A phenylalanine sits in a loop near the C-terminal end of our target, a DUF2218 domain-containing protein from Alphaproteobacteria, with arginines close by in the sequence. The binder is an 84-residue helical minibinder.

Target sequence: MTKTIATVPTEHGWKYVQQLCKHWSHKLEVDLGDQKGTVKFDNAIAVMTCDEAGLTVTIEAESEDLLERFKGVVSSHLDRFAFREAPLPFDWKPA

Starting binder: NRAERFAEMKMEFAREQFEEAETPEQKRLVMRFAREGFADFVNFLEARIREEGSGQAPAQLAQIAEFRRRFDELMAELERRAAQ

A model of the two together, with the target as the first chain:
Amino acid sequence: MTKTIATVPTEHGWKYVQQLCKHWSHKLEVDLGDQKGTVKFDNAIAVMTCDEAGLTVTIEAESEDLLERFKGVVSSHLDRFAFREAPLPFDWKPA
Amino acid sequence: NRAERFAEMKMEFAREQFEEAETPEQKRLVMRFAREGFADFVNFLEARIREEGSGQAPAQLAQIAEFRRRFDELMAELERRAAQ
Repeated sequence: MTKTIATVPTEHGWKYVQQLCKHWSHKLEVDLGDQKGTVKFDNAIAVMTCDEAGLTVTIEAESEDLLERFKGVVSSHLDRFAFREAPLPFDWKPA
Repeated sequence: NRAERFAEMKMEFAREQFEEAETPEQKRLVMRFAREGFADFVNFLEARIREEGSGQAPAQLAQIAEFRRRFDELMAELERRAAQ
């Protein structure tokens, strides 16, 4: 398992998390908590949390190739919901 | 009935995103994303129905065809509004 994290300074992170979880709710296991959303893919998991710093996304995947793929999947979908401020400045770091 | 709630939620979401869009370009992007997401949703439902192969499959497929028709009507409405 490999892991990455990015924090995006946005005031609208909770809105985007909810939109993303709703988007995949028909086919993926999703969980919405208090300022937190989790999406389970077959080979990866994305955890998104929101606070005063903004939207923090953590992705854990079974391999580096899968991690790179899911960084793209998650960021591109969040950019779609954030169409007014996209592209979101994802600064992915190892976690 | 769960499928109907998901279909309605996706249509409502598409309308909400369209209302929030400020420019014609943003409206076009929202509609493109909505079409892609709705197609993925209905394709997922159809695949599951065919895999299960129950006696309810014809009725379930007819319901999905109705979801497609309602979604197409929504997209046509939004396209007309975007052209104004």

All structures and binding changes here are computed predictions, with nothing measured. Every mutation is in the binder, and each variant is built on the current lead. At first that is the starting design, which the model cannot place on the target with confidence.

## F33→Q

F33→Q is expected to weaken binding. It trades an aromatic ring on the binder's second helix for a polar amide. Neither version docks convincingly, so there are no contacts to explain the drop, and the starting design stays.

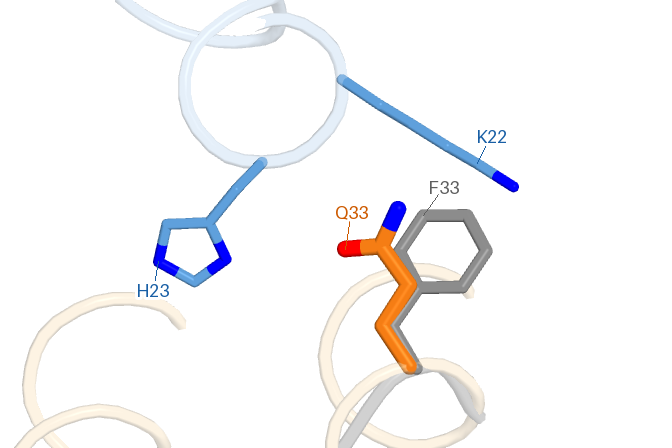
F33→Q near target K22 and H23, with the old binder overlaid on the new pose, the old side chain gray, the new one orange and target residues blue. Only one of the repeated predictions is pictured each time, with dashes for its possible hydrogen bonds; the discussion ignores those that don't recur across predictions.

## F13→Y/F33→D/G37→S

The F13→Y/F33→D/G37→S variant underperforms the current lead in predicted binding. All three mutations add polarity, one on the first helix and two on the second. The placement is still uncertain, and we cannot separate their effects.

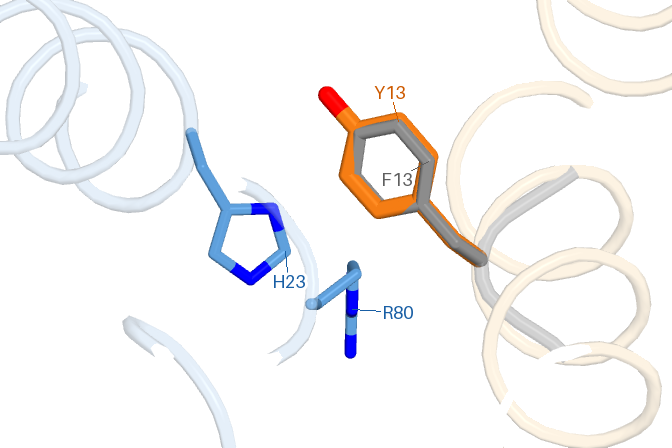
F13→Y near target H23 and R80, with the old binder overlaid on the new pose.

## Q17→N

Were the binder to take on Q17→N, the predicted result would be better binding. A credible complex now appears, with N17 on the first helix hydrogen-bonding to target Q19 and lying against target F83. The amide is one methylene shorter, which may let the helix settle at a suitable distance. We keep N17.

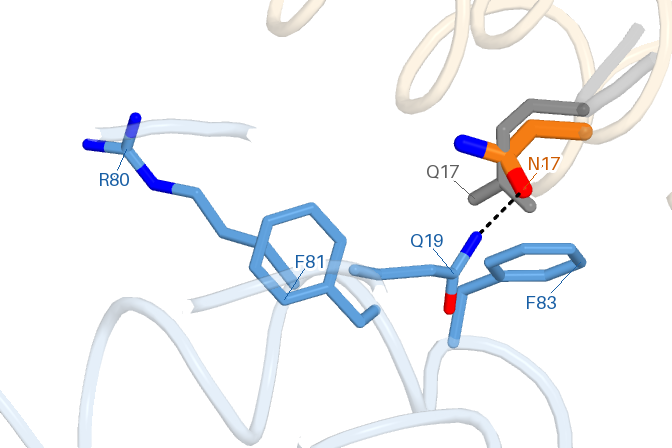
Q17→N with target Q19, R80, F81 and F83.

## F33→L

The binder with F33→L is predicted to bind less well than the current lead. The lead's F33 rests against target R80, and with leucine the docking becomes uncertain again. Leucine is still hydrophobic, so I suspect the arginine prefers a broad aromatic face. F33 stays.

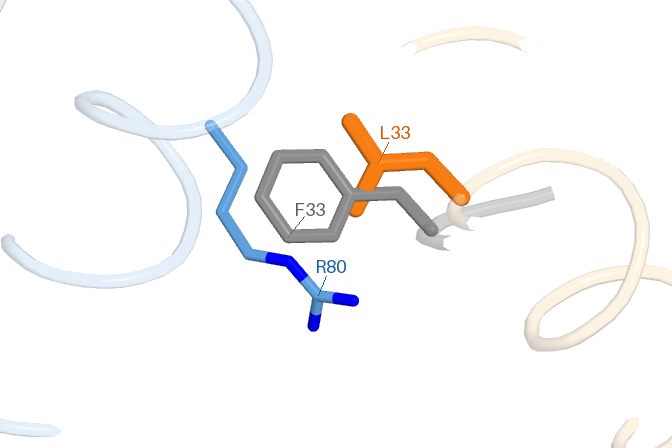
F33→L beside target R80.

## E20→Y

Honestly, the E20→Y mutant looks like an improvement in the model. E20, late in the first helix, forms a salt bridge with target K15 and contacts target F83. Tyrosine gives up the charge pair but lies against the target's K15, F83 and R84, while binder A21 also comes onto F83. The extra buried surface probably outweighs the salt bridge, and Y20 is carried forward.

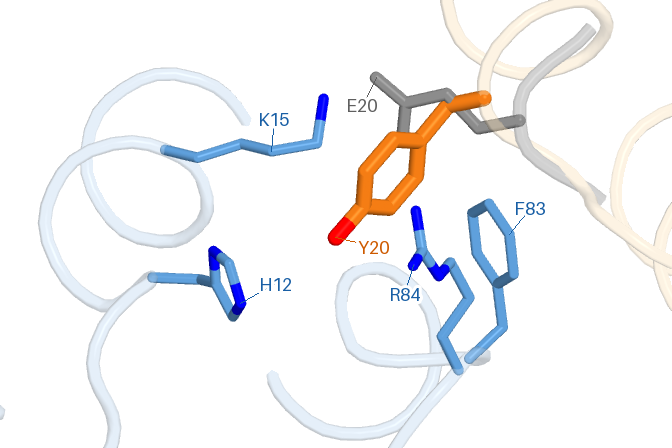
E20→Y with target H12, K15, F83 and R84.

## F13→L/F33→W/Q56→N

Predicted binding after F13→L/F33→W/Q56→N is stronger. Where F13 leans on target K22, L13 fits against the target's Q19, H23 and F81. W33 keeps target R80 and extends to F83, as a larger ring might. Loop position 56 makes no lasting contact either way.

Target K22 also gains partners, with binder K10 hydrogen-bonding to its backbone and binder E12 and E16 forming salt bridges to it. No single mutation can take the credit, and all three enter the lead.

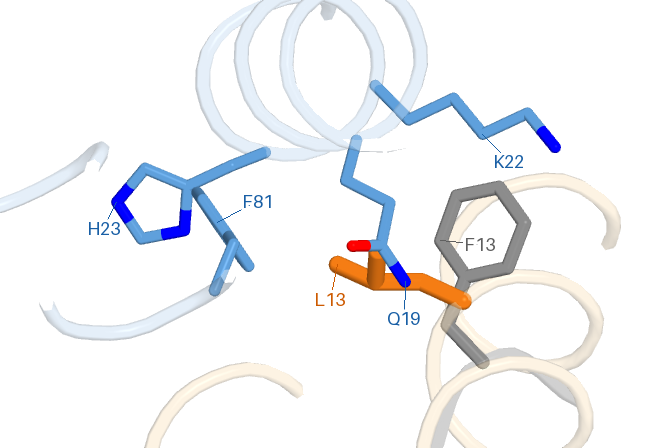
F13→L with target Q19, K22, H23 and F81.

## E12→G/Y20→H

E12→G/Y20→H is expected to leave binding about as it is. The binder's E12 and E16 salt bridges to target K22 both go. Y20 in this lead contacts the target's H12, K15, Y16, F83 and R84, with hydrogen bonds to Y16 and R84, whereas histidine only grazes K15, F83 and R84. The contacts do not explain why so much loss costs so little. The lead is unchanged.

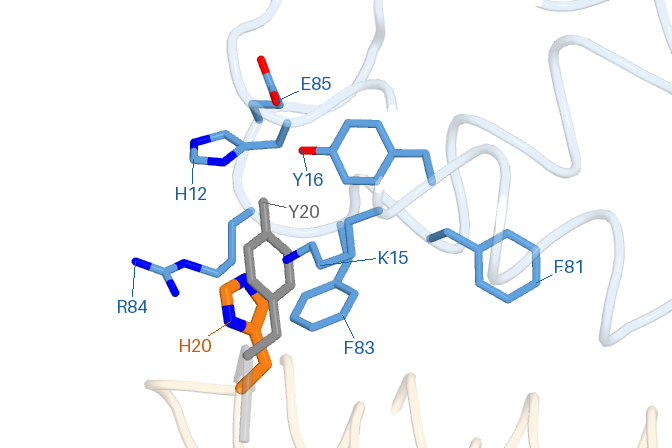
Y20→H with target H12, K15, Y16, F83 and R84.

## W33→D

The W33→D variant falls far below the current lead in predicted binding. The indole spans target R80 and F83, and with aspartate there is no reliable docking. A carboxylate might seem a natural partner for arginine, but as with leucine, the likely problem is the missing aromatic surface. We keep W33.

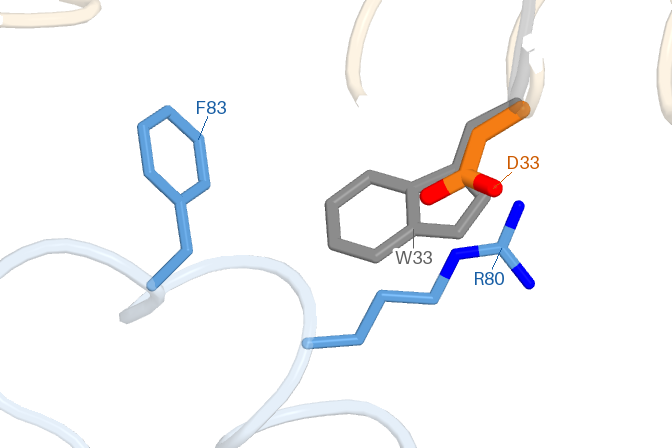
W33→D with target R80 and F83, the variant overlaid on the earlier pose.

## L13→M

With L13→M, the predicted result is a gain in binding. Methionine keeps the target's Q19 and H23 and exchanges F81 for K22, its flexible, unbranched chain perhaps following this surface more easily. Binder E16 now hydrogen-bonds to target Q19. The E12 and E16 salt bridges to target K22 disappear, again suggesting that they are dispensable. M13 joins the lead.

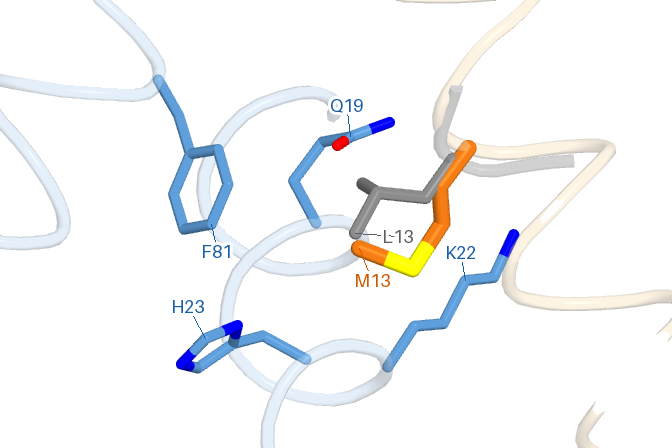
L13→M with target Q19, K22, H23 and F81.

## F6→T/K10→T/F44→L

The binder carrying F6→T/K10→T/F44→L is predicted to bind far more weakly than the lead. All three positions converge on target H26. F6 also covers target S25, and F44, on the second helix, covers target K27. K10 lies along H26 and hydrogen-bonds to it and to the backbone of target K22 and H23.

Afterward, T6 retains only H26, L44 hardly reaches it, and T10 has no stable partner. Smaller side chains seem to leave this loop poorly held, though we cannot apportion the loss. None is kept.

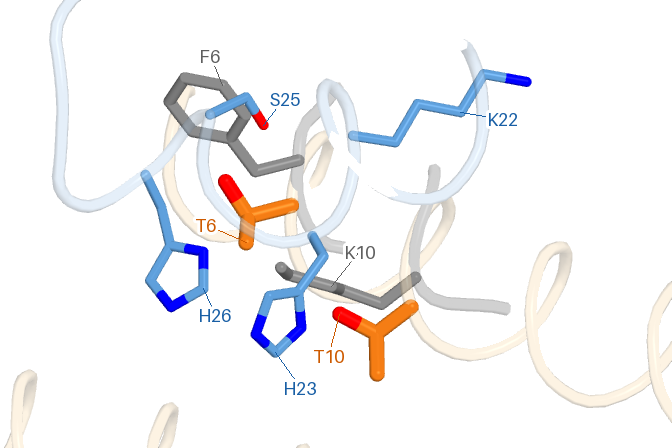
K10→T and F6→T with target K22, H23, S25 and H26.

## K10→E

On its own, K10→E looks like a large step backward in the model. Glutamate makes none of the lysine's contacts with the target's K22, H23 and H26. Lysine has the reach and the amino group to donate hydrogen bonds to backbone carbonyls, while glutamate cannot donate and threonine is probably too short. K10 stays.

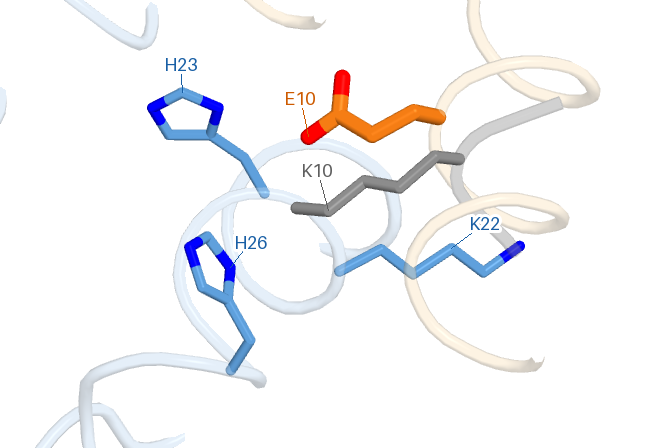
K10→E with target K22, H23 and H26.

## D40→Q

Modelled binding after D40→Q is about the same. On the second helix, D40 just brushes target H26, and glutamine just brushes target H23. Neither engages firmly, which fits the flat result, and the lead retains D40.

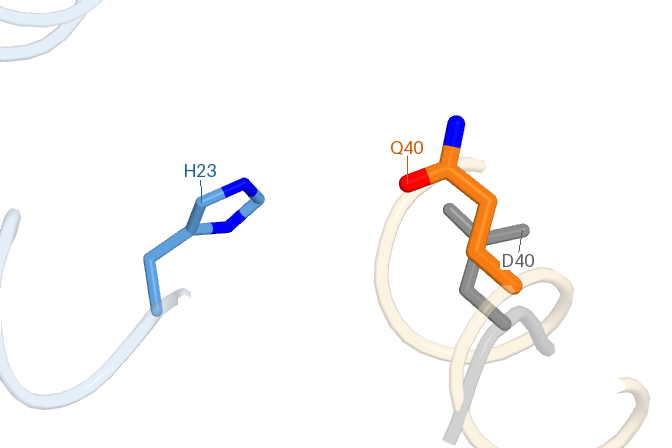
D40→Q beside target H23.

## F6→H/Q26→M

F6→H/Q26→M is expected to weaken binding severely. The mutations affect opposite ends of the interface, where binder F6 covers target S25 and H26, and binder Q26 sits against target F83. The variant has no dependable placement. Either mutation could be responsible, and neither is kept.

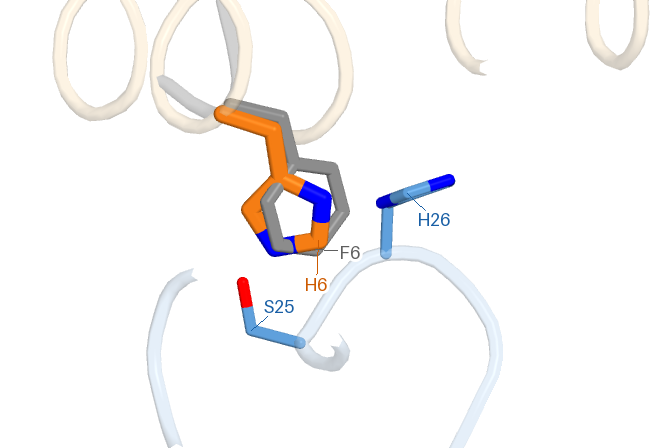
F6→H with target S25 and H26, the variant overlaid on the earlier pose.

## Q26→T

The Q26→T variant trails the current lead by a wide margin in predicted binding. Glutamine, early in the second helix, reaches target F83. Threonine holds no target contact, and the binder docks differently. A short, β-branched side chain may lack the reach and also suit the helix less well. Length may not be the whole story, given the unresolved methionine variant. Q26 stays.

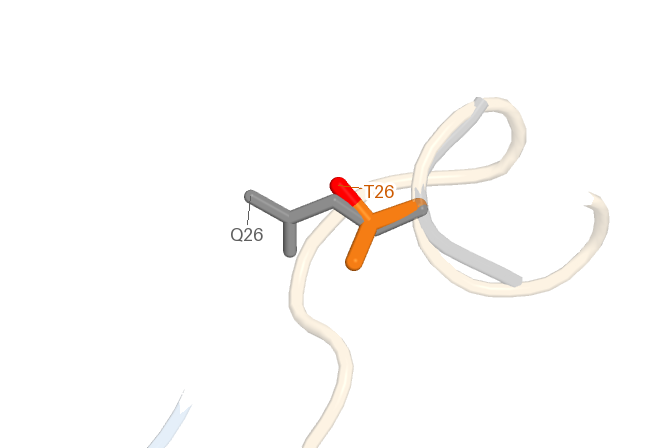
Q26→T, with the old binder overlaid on the new pose.

## V30→Y

Were the binder to take on V30→Y, we would expect a large loss of binding. V30 contacts target F83 from between binder Q26 and W33, and with tyrosine the model cannot settle on a complex. The bulky ring probably crowds the space that F83 occupies, so valine remains.

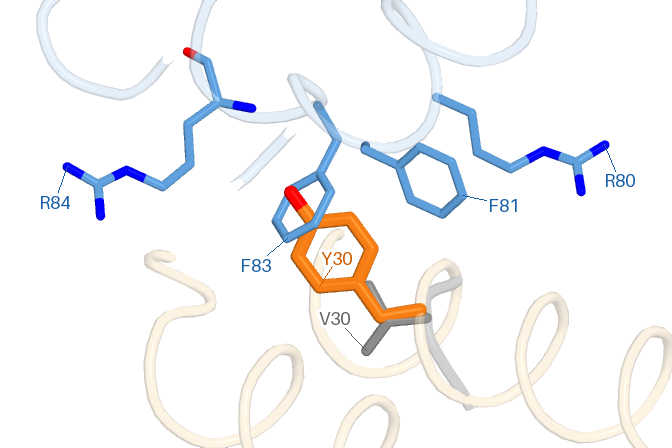
V30→Y with target R80, F81, F83 and R84, the variant overlaid on the earlier pose.

## M9→E/E22→Q

The binder with M9→E/E22→Q underperforms the lead in the prediction. M9, on the first helix, lies against target K22, while glutamate instead hydrogen-bonds to target S25. In the loop between the first two helices, binder E22 contacts target R84 and forms a salt bridge with it, which glutamine reduces to a neutral hydrogen bond.

Binder M13 picks up target F81, but binder E16 loses target Q19. Lost packing or lost charge pairing could each explain the drop, and we keep neither mutation.

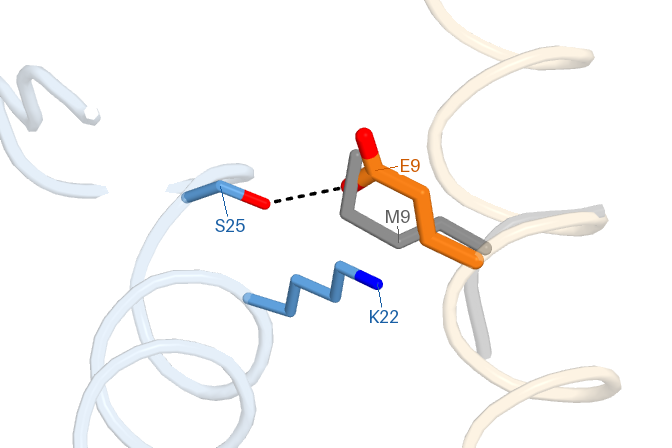
M9→E with target K22 and S25.

## E22→F

Frankly, the E22→F mutant looks like a major setback for predicted binding. Phenylalanine cannot form the salt bridge to target R84, and the docking is no longer trustworthy. A ring serves well against target R80, but this arginine seems to favor an acidic partner, consistent with the glutamine variant. E22 stays.

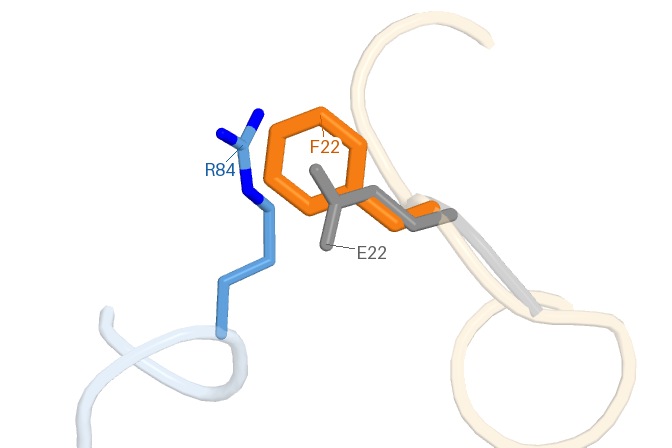
E22→F beside target R84, the variant overlaid on the earlier pose.

## E16→L

Computed binding after E16→L is much weaker. E16, on the first helix, hydrogen-bonds to target Q19, which leucine only skims. A nonpolar side chain probably leaves that amide short of a partner, and it also removes a negative charge near the target's lysines. The lead keeps E16.

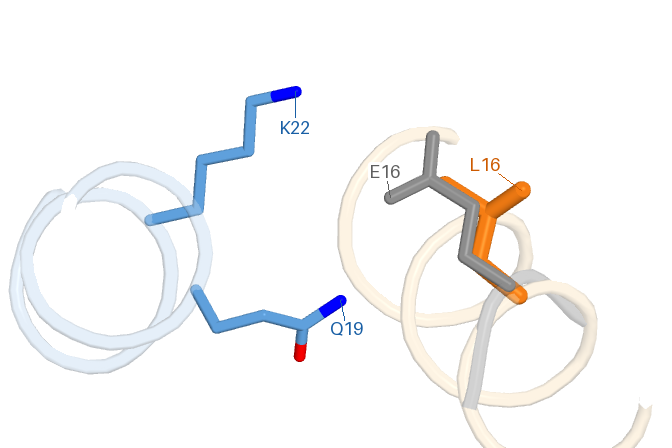
E16→L with target Q19 and K22.

## G37→A/D40→E

G37→A/D40→E is expected to improve binding. Glycine makes no lasting contact, while alanine lightly touches target H23 and may stabilize the second helix. D40 only brushes target H26, but the longer glutamate hydrogen-bonds to it and forms a salt bridge with target K27. Since glutamine made little difference there, reach and charge together may matter, although alanine's share is not isolated. Both mutations are kept.

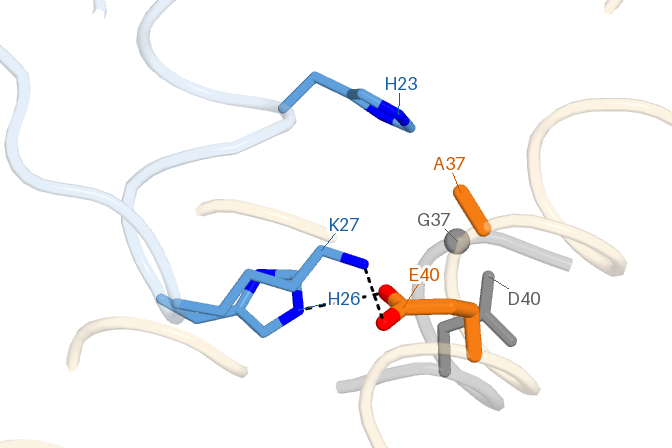
D40→E and G37→A with target H23, H26 and K27.

## What the target wants

That variant is the best of the run, with a confidently modelled interface and far better predicted binding than the start. It carries F13→M/Q17→N/E20→Y/F33→W/G37→A/D40→E/Q56→N.

Final binder: NRAERFAEMKMEMARENFEYAETPEQKRLVMRWAREAFAEFVNFLEARIREEGSGNAPAQLAQIAEFRRRFDELMAELERRAAQ

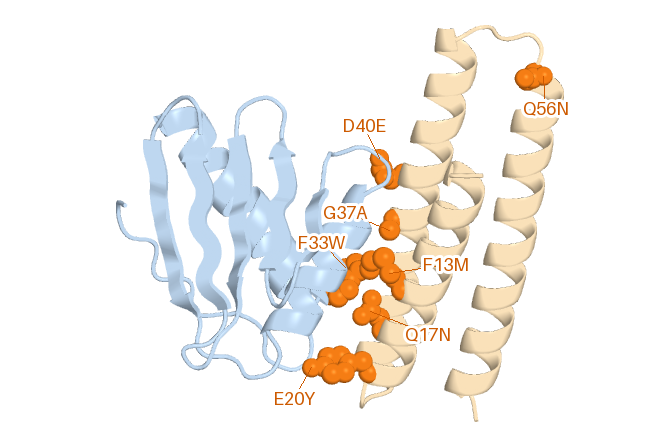
The final complex, with the target pale blue, the binder pale orange and side chains that differ from the start as orange spheres.

The predictions favor a close-fitting collar around target F83, made from binder N17, Y20, A21, Q26, V30 and W33. Position 33 needs a large aromatic that also covers target R80, position 30 a compact hydrophobe, and position 26 the reach of glutamine. Tyrosine is preferred over glutamate at 20, though histidine is tolerated in one combination. Binder E22 and E36 add salt bridges to target R84 and R80, respectively.

In the middle, target Q19 is best served by hydrogen-bonding partners, a short amide at binder 17 and glutamate at 16. Beside them, flexible methionine at 13 covers the target's Q19, K22 and H23, with binder M9 also against K22.

At the other end, the predictions favor lysine at binder 10, bonding to target H26 and the nearby backbone. Binder F6, F41 and F44 surround that histidine, though none is tested alone, and binder E40 links it to target K27.

The things to avoid are a nonaromatic residue at binder 33, bulk at 30, threonine at 26, an acid at 10, and hydrophobic replacements for the glutamates at 16 and 22. Salt bridges to target K22 appear optional, so the predictions give little reason to sacrifice good packing for them.